# Minibinder design against a Fido domain-containing protein, trial by trial

The target is a Fido domain-containing protein; the sequence may cover one domain of it: MSIHYLSGEEVLTVGSRACGFEVTVGERPQFEANVARPAASAFGEDAFPDLWTKGAALLHAFATTQTLVDGNKRTAWAAAWTFLIINAAAPMFPASELDGDYAEQLVLQIAAGELSVEQIAVRLRDMAPQG

The binder is a 94-residue minibinder, and this is the starting design: PSEEDYKEVERLAREAEKLYVFPPVNGEPVTKDDLREMAALLDRAMKILGLEEMREGLKEFLKKVDKEDPVELGRKMVIDQAAQFIAYWQRRSR

The two are predicted to dock like this:
């Protein structure tokens, strides 16, 4: 089974839905780099070896850079989870009540540069709805 | 929603997952009938959760099912629905 990566246009669609307004690119080169990040490889090996670290890399990239005119954090969160959902790592709907306060604090910690991609991946996996 | 409602919601979402185009569950291209079944499962989950605006959005995708390639439409449907639910998650929690 191959991994399905979001395109730049799909990230913008996802971000616009998450924000409730049309998001726009403010820094195109960095935006394209962010979109490409989950698929990054070095020395013949994926930089992010599993779906959770790939989703975390996407979240980290968009949360820590200001590539959109507005809506960077919301787009980062929504893009990461959409990626995980379309690859069947997480179900679309939860098995239990969502912890939105935890999610908000996590995004703020990420935006402040406090967590590595590996740490983010652990956090996302631990909060994911379970089947 | 009760704890049992959330379990039914997850069951419905997991069944819908088996039907959407990427990655194809059985290696066969998704059909328009598969999209209709997927949509029906998601609609039932949204009804339990009270997500009426999302149910209307799903109806808009179904109007396209006879007009567009099922593989491409299926990807658009799943991405849009996921993004809408994630937005709901964020707004409801704040």
């Amino acid at each position: 089974m191959s991994i399905h990566y979001l395109s730049g246009e799909e990230v913008l669609t996802v971000g616009s839905r998450a924000c409730g307004f049309e998001v726009t690119v403010g820094e195109r080169p960095q935006f394209e780099a962010n979109v490409a990040r989950p698929a990054a490889s070095a020395f013949g090996e994926d930089a992010f070896p599993d779906l959770w670290t790939k989703g975390a890399a996407l979240l980290h990239a968009f949360a820590t850079t200001q590539t959109l005119v507005d809506g960077n954090k919301r787009t980062a969160w929504a893009a990461a989870w959409t990626f995980l959902i379309i690859n069947a790592a997480a179900p679309m709907f939860p098995a239990s009540e969502l912890d939105g306060d935890y999610a908000e604090q996590l995004v703020l910690q990420i935006a402040a540069g406090e967590l590595s991609v590996e740490q983010i991946a652990v956090r996302l996996r631990d909060m994911a709805p379970q089947g | 929603p009760s704890e049992e409602d959330y379990k039914e919601v997850e069951r419905l979402a997991r069944e819908a997952e088996k039907l959407y185009v990427f990655p194809p569950v059985n290696g066969e291209p998704v059909t328009k009938d598969d999209l209709r079944e997927m949509a029906a499962l998601l609609d039932r989950a949204m009804k339990i959760l009270g997500l009426e605006e999302m149910r209307e959005g799903l109806k808009e995708f179904l109007k396209k099912v006879d007009k567009e390639d099922p593989v491409e439409l299926g990807r658009k449907m799943v991405i849009d629905q996921a993004a809408q639910f994630i937005a709901y998650w964020q707004r409801r929690s704040r």

The structures and the direction of each change in binding were predicted computationally, and neither has been confirmed by measurement.

## 1. Valine in place of Ala13, glutamine in place of Trp89

This trial makes two replacements in the starting design, valine in place of Ala13 on helix 1 and glutamine in place of Trp89 on helix 4. Together they are predicted to be strongly advantageous, so both carry forward into the parent sequence.

Ala13 touches the target's Phe93; Val13 keeps that contact and adds Met92. Trp89 lies against the target's Trp77, Trp81, Leu98 and Met127. Gln89 leaves all four, rests on Phe93 instead, and its side chain hydrogen-bonds to the backbone of Pro94. Nearby, the binder's Glu17 gains a side-chain hydrogen bond to the backbone of Met92. A likely reason is that a polar side chain at 89 can satisfy loop backbone while valine adds greasy surface at 13, but the trial cannot say how much each contributes.

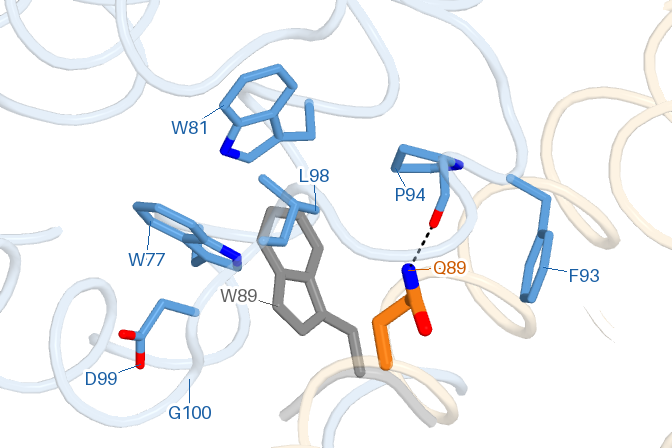
Glutamine in place of Trp89, with the old side chain gray, the new one orange and target residues blue, including Trp77, Trp81, Phe93 and Pro94. Each close-up shows one of several predicted models, with close polar atoms joined by dashes; the text follows the consensus of the predictions, so the two can differ.

## 2. Isoleucine in place of Val9, phenylalanine in place of Val13

Two helix 1 residues facing the target's Phe93 change here: isoleucine in place of Val9 and phenylalanine in place of Val13. The pair is predicted to bind more weakly, and the parent sequence stays as it was.

The direct contacts hardly move. Ile9 still touches Phe93, and Phe13 still touches Met92 and Phe93. The losses are in the surroundings: the binder's Glu17 and Ala82 both come away from Met92, and Leu49 comes away from Phe93. The added bulk may be crowding its neighbors, though the trial doesn't show which replacement is responsible.

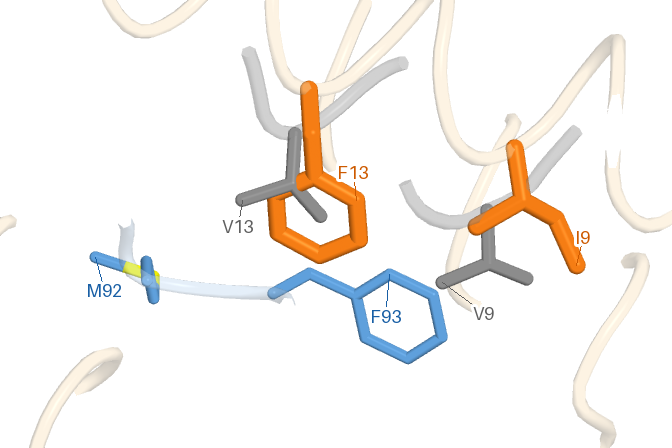
Phenylalanine in place of Val13 and isoleucine in place of Val9, with the target's Met92 and Phe93.

## 3. Lysine in place of Arg11

Lysine in place of Arg11, on helix 1, is predicted to be tolerated, with binding about the same. The replacement is not carried forward.

Neither side chain makes a lasting contact with the target. Both are long and positively charged, so swapping one for the other probably changes little that the target can sense.

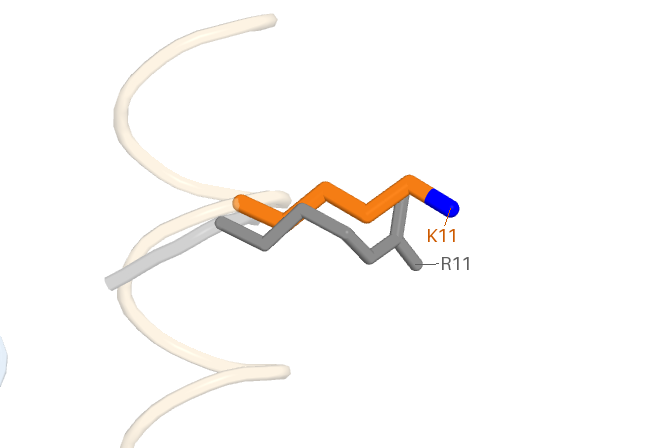
Lysine in place of Arg11, with no target residue close enough to be drawn.

## 4. Glycine in place of Val13, glutamine in place of Ala87

Position 13 changes again, this time to glycine, alongside glutamine in place of Ala87 on helix 4. This combination is predicted to be severely damaging, and the parent sequence is kept.

Val13 covers the target's Met92 and Phe93, whereas Gly13 only grazes Phe93. Ala87 sits lightly beside the target's Arg17 and Ala18; Gln87 presses on both and adds a side-chain hydrogen bond to the backbone of Arg17. Even so, the binder's Tyr6 loses Phe93, and Glu17 loses Met92 along with its hydrogen bond there. Missing side-chain bulk at 13 is a plausible contributor, but the two effects can't be separated.

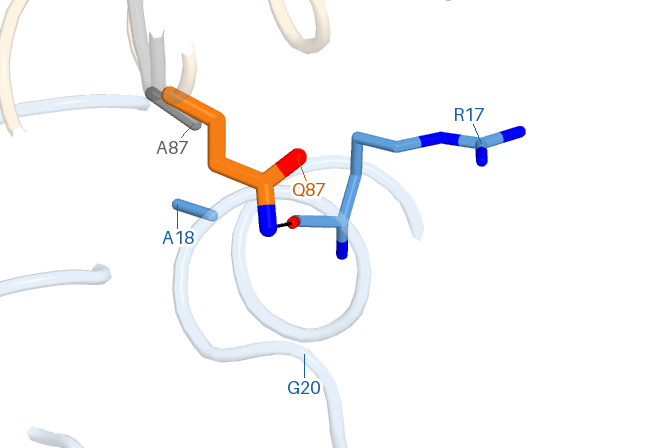
Glutamine in place of Ala87, with the target's Arg17, Ala18 and Gly20.

## 5. Lysine in place of Ala82

Lysine in place of Ala82, on helix 4, is predicted to bind far more weakly, so alanine stays.

Ala82 is a small residue touching the target's Ile85 and Met92. With Lys82 the model gives no dependable placement of the binder, so its new contacts can't be read. A long, charged side chain is probably a poor match for a spot where a small one meets two hydrophobic residues.

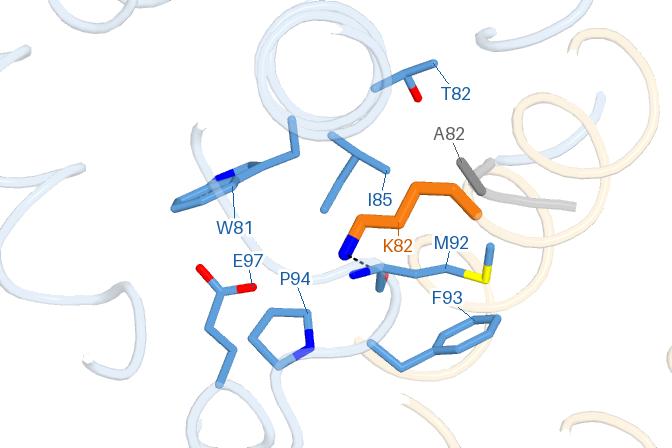
Lysine in place of Ala82, with target residues including Trp81, Ile85, Met92 and Phe93.

## 6. Tryptophan in place of Arg92

Near the end of helix 4, tryptophan in place of Arg92 is predicted to be damaging. The parent sequence keeps its arginine.

Arg92 uses its side chain to hydrogen-bond to the backbone of the target's Ala95. Trp92 gives that up and lies against Arg74, Trp77, Ala103, Glu104 and Val107 instead. Elsewhere, the binder's Glu10 loses Ala95 and Leu49 loses Phe93. The broad new contact apparently doesn't repay the lost polar link to the loop.

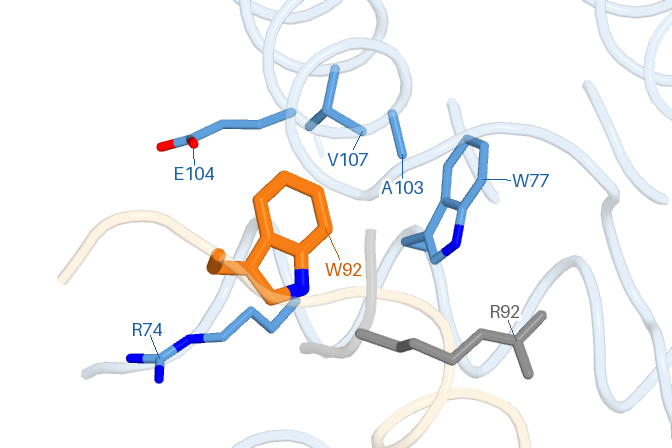
Tryptophan in place of Arg92, with the old binder laid onto the new pose and the target's Arg74, Trp77, Ala103, Glu104 and Val107.

## 7. Asparagine in place of Asp80 and of Ala83

Helix 4 takes asparagine twice, in place of Asp80 and in place of Ala83. The double replacement is predicted to be severely damaging, and neither change is retained.

Asp80 forms a salt bridge with the target's Arg17; Asn80 has no charge and keeps only a hydrogen bond to it. Asn83 still touches Val14 and Arg17, as Ala83 does, and its side chain adds a hydrogen bond to the backbone of Val14. Meanwhile Arg92 loses its hydrogen bond to the backbone of Ala95. Losing the charge pair is a reasonable suspect, but the larger residue at 83 may matter too.

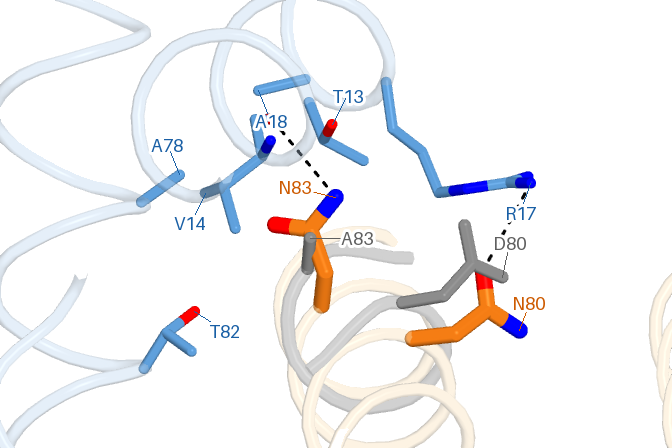
Asparagine in place of Ala83 and of Asp80, with target residues including Val14, Arg17 and Ala18.

## 8. Leucine in place of Ala83

Here position 83 is changed alone, with leucine in place of Ala83. It is predicted to bind far more weakly, and the parent sequence is unchanged.

Ala83 touches the target's Val14 and Arg17. With Leu83 the model can't place the binder reliably, so there are no new contacts to compare. Leucine is hydrophobic like alanine but considerably larger, which suggests that size is the problem.

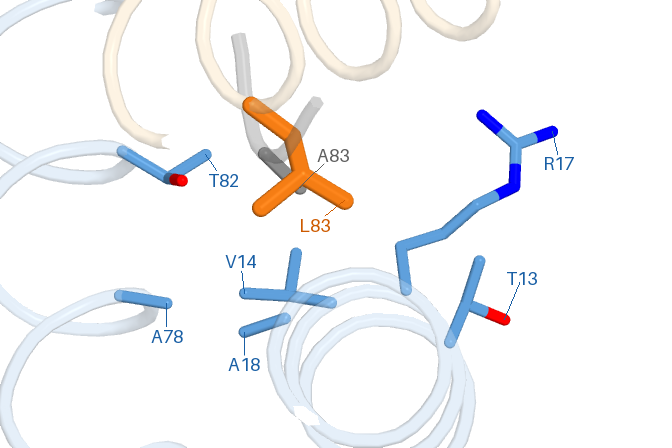
Leucine in place of Ala83, with target residues including Val14, Arg17, Ala18 and Ala78.

## 9. Asparagine in place of Tyr6, tyrosine in place of Phe85

This trial combines asparagine in place of Tyr6 on helix 1 with tyrosine in place of Phe85 on helix 4. The result is predicted to be damaging, and the parent sequence stands.

Tyr6 touches the target's Phe93; Asn6 touches Ala95 instead. Phe85 meets Met92 and Phe93, while Tyr85 keeps Phe93 and trades Met92 for Pro94. The binder's Glu17 also loses its hydrogen bond to the backbone of Met92. Replacing an aromatic ring with a small polar group at 6 may weaken the hold on Phe93, though the change at 85 could share the blame.

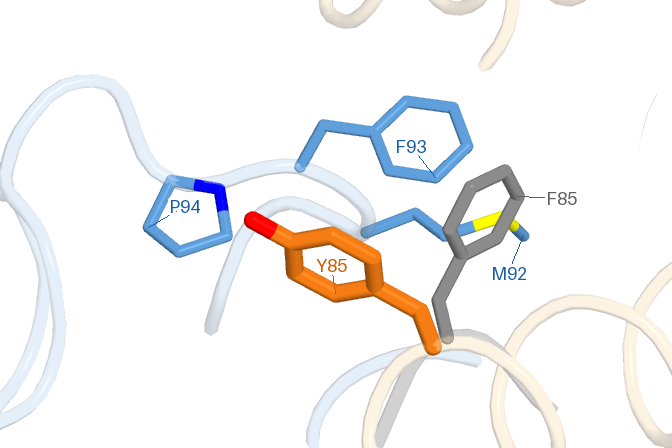
Tyrosine in place of Phe85, with the target's Met92, Phe93 and Pro94.

## 10. Arginine in place of Ala82, phenylalanine in place of Gln89

Arginine in place of Ala82 is paired with phenylalanine in place of Gln89, both on helix 4. Predicted binding becomes much weaker, and both original residues remain.

Arg82 still touches the target's Ile85 and Met92, as Ala82 does. Phe89 keeps Phe93 and reaches Leu98, but loses the hydrogen bond to the backbone of Pro94. The whole binder shifts, and Tyr6 and Leu49 both lose Phe93. A bulky charge at 82 may be forcing that shift, but the pairing leaves this open.

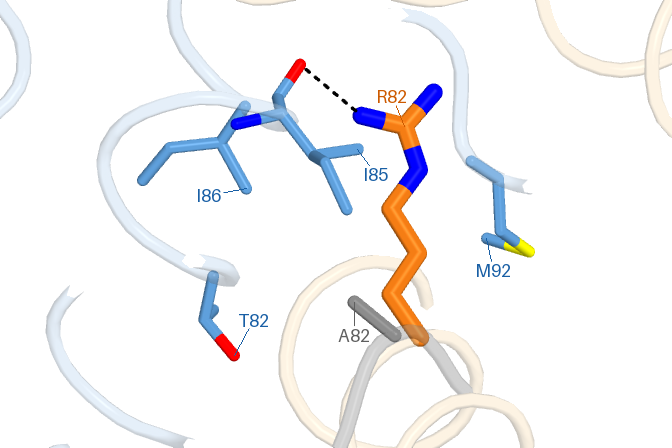
Arginine in place of Ala82, with the target's Thr82, Ile85, Ile86 and Met92.

## 11. Valine in place of Gln81

Valine in place of Gln81, on helix 4, is predicted to be neutral. The parent sequence therefore keeps glutamine.

Gln81 only brushes the target's Met92, and Val81 makes fuller contact with it. Against that, the binder's Glu10 loses Ala95, Ala82 loses Met92 and Ile86 loses Thr82. The local gain and the scattered losses may simply offset each other.

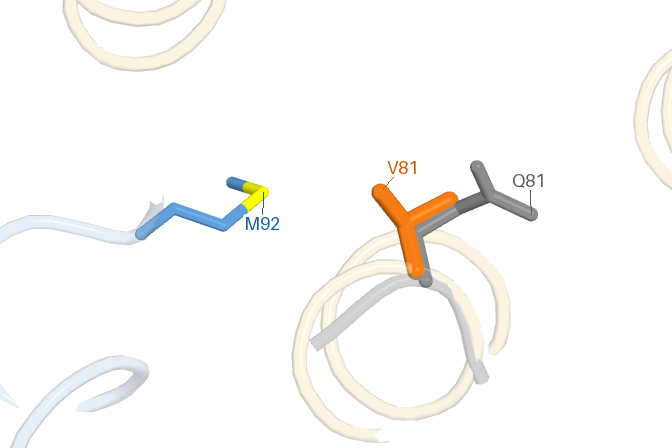
Valine in place of Gln81, with the target's Met92.

## 12. Leucine in place of Glu10

On helix 1, leucine in place of the binder's Glu10 is predicted to bind more weakly. It is not adopted.

Both side chains touch the target's Ala95, so the direct contact doesn't explain the result. Elsewhere, Arg92 loses its hydrogen bond to the backbone of Ala95 and Leu49 loses Phe93. Leucine also removes a charge, which may matter beside exposed loop backbone.

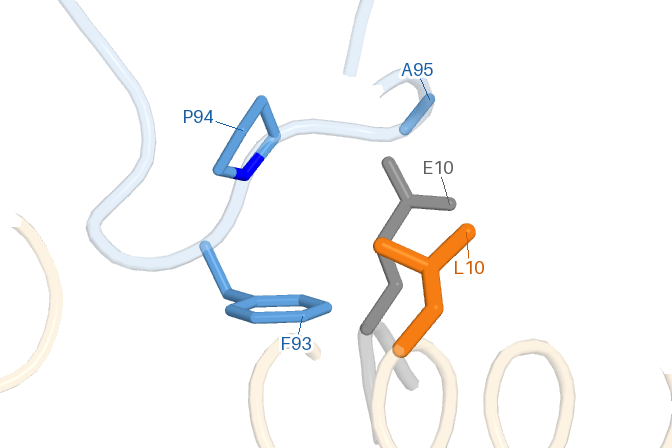
Leucine in place of the binder's Glu10, with the target's Phe93, Pro94 and Ala95.

## 13. Phenylalanine in place of Val13, tryptophan in place of Asp80

Phenylalanine in place of Val13 returns, now with tryptophan in place of Asp80. The pair is predicted to be severely damaging, leaving the parent sequence as before.

Phe13 keeps the target's Phe93 but loses Met92. Trp80 merely skims Arg17, and the salt bridge is gone. The binder's Tyr88 and Gln89 also lose Phe93. An uncharged ring can't replace aspartate's charge opposite an arginine, which probably contributes, although the share due to Phe13 is unknown.

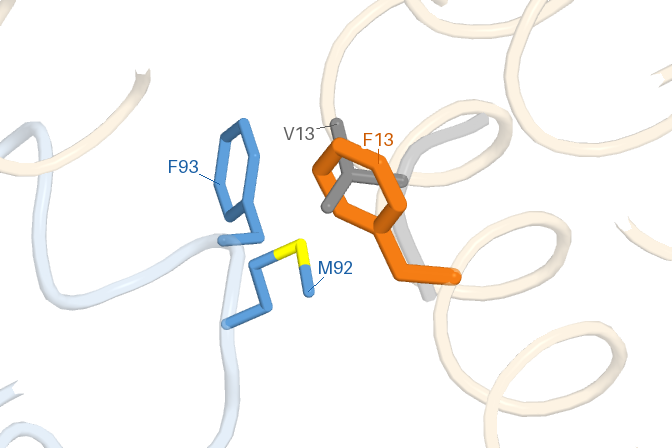
Phenylalanine in place of Val13, with the target's Met92 and Phe93.

## 14. Tyrosine in place of Ile79

Tyrosine in place of Ile79, on helix 4, is predicted to be strongly damaging. Isoleucine remains in the parent sequence.

Ile79 touches the target's Leu6, Glu10 and Thr82. Tyr79 keeps Glu10 and gains Ile86, but loses the other two. Arg92 also loses its hydrogen bond to the backbone of Ala95. The larger, more polar tyrosine probably fits this mixed pocket less well than compact isoleucine.

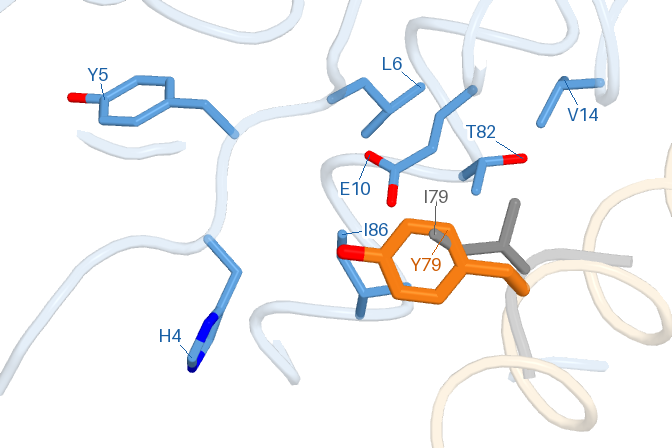
Tyrosine in place of Ile79, with target residues including Leu6, Glu10, Thr82 and Ile86.

## 15. Leucine in place of Pro24

Late in helix 1, leucine in place of Pro24 is predicted to be advantageous. It joins the parent sequence.

Pro24 only grazes the target's Met1, whereas Leu24 settles against His4. Nearby, the binder's Val21 gains Ile86 and Val25 gains Asn87, while Tyr6 adds Ala95. Leucine's longer hydrophobic side chain likely helps this end of the helix meet the target.

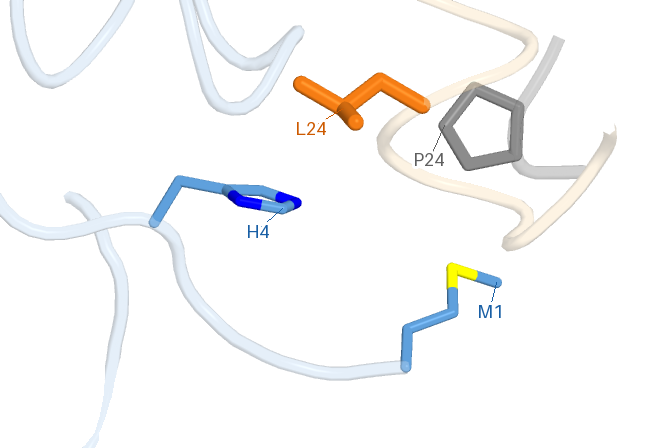
Leucine in place of Pro24, with the target's Met1 and His4.

## 16. Histidine in place of Glu17, lysine in place of Arg92

Histidine in place of Glu17 on helix 1 is combined with lysine in place of Arg92 on helix 4. Together they are predicted to bind far more weakly, and the parent sequence is retained.

Glu17 hydrogen-bonds through its side chain to the backbone of the target's Met92. His17 still touches Met92, but its hydrogen bond goes to the backbone of Ile85. Arg92 holds the backbone of Ala95 and touches Glu97; Lys92 makes no lasting contact. Keeping a positive charge at 92 is evidently not enough to keep those contacts, though the change at 17 may also contribute.

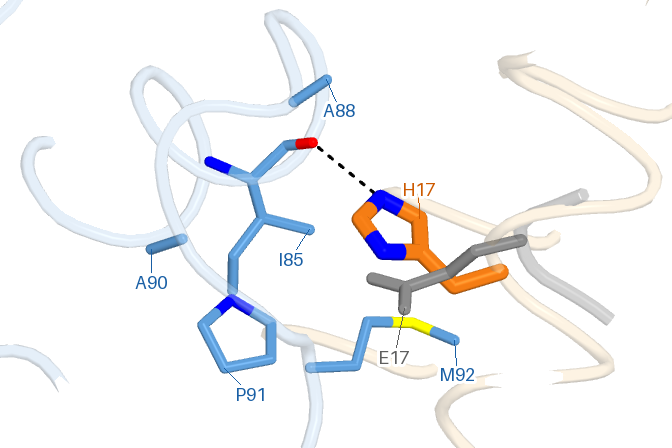
Histidine in place of Glu17, with the target's Ile85, Ala88, Ala90, Pro91 and Met92.

## The final design

The overall best is the parent sequence from trial 15, carrying Val13, Leu24 and Gln89. It is predicted to bind far more tightly than the starting design: PSEEDYKEVERLVREAEKLYVFPLVNGEPVTKDDLREMAALLDRAMKILGLEEMREGLKEFLKKVDKEDPVELGRKMVIDQAAQFIAYQQRRSR

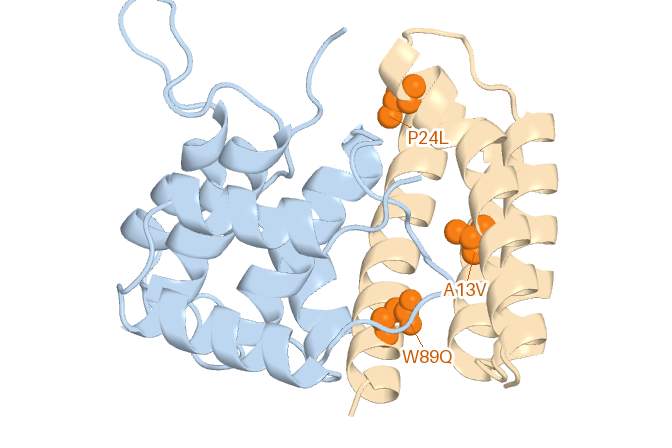
The whole final complex, with the target pale blue, the binder pale orange and the side chains that differ from the start as orange spheres.

## What this target wants from a binder

The predictions favor a binder whose helices 1 and 4 enclose the target's loop around Met92 to Ala95, with Phe93 at its center. Valine is the best residue tried at 13; glycine and phenylalanine both fared worse, though always alongside another change. Tyr6 and Phe85 are worth keeping as aromatic contacts, with the same caution.

The loop also rewards polar side chains that reach its backbone. Arg92 is the clearest case, since tryptophan alone is damaging there. Gln89 and Glu17 appear to play similar roles, but were only tested in pairs. Glu10 is also better left as it is than made leucine.

On helix 4, keep alanine at 82 and 83: lysine at 82 and leucine at 83 are each strongly damaging alone. Keep isoleucine at 79, and a negative charge at 80 facing the target's Arg17, although both tests of position 80 came with a second change. At 24, a hydrophobic leucine near His4 is favored over proline. Positions 11 and 81 look permissive to the single replacements tried.

Above all, avoid bulk or charge where a small residue fits closely, and don't assume that more contact means tighter predicted binding.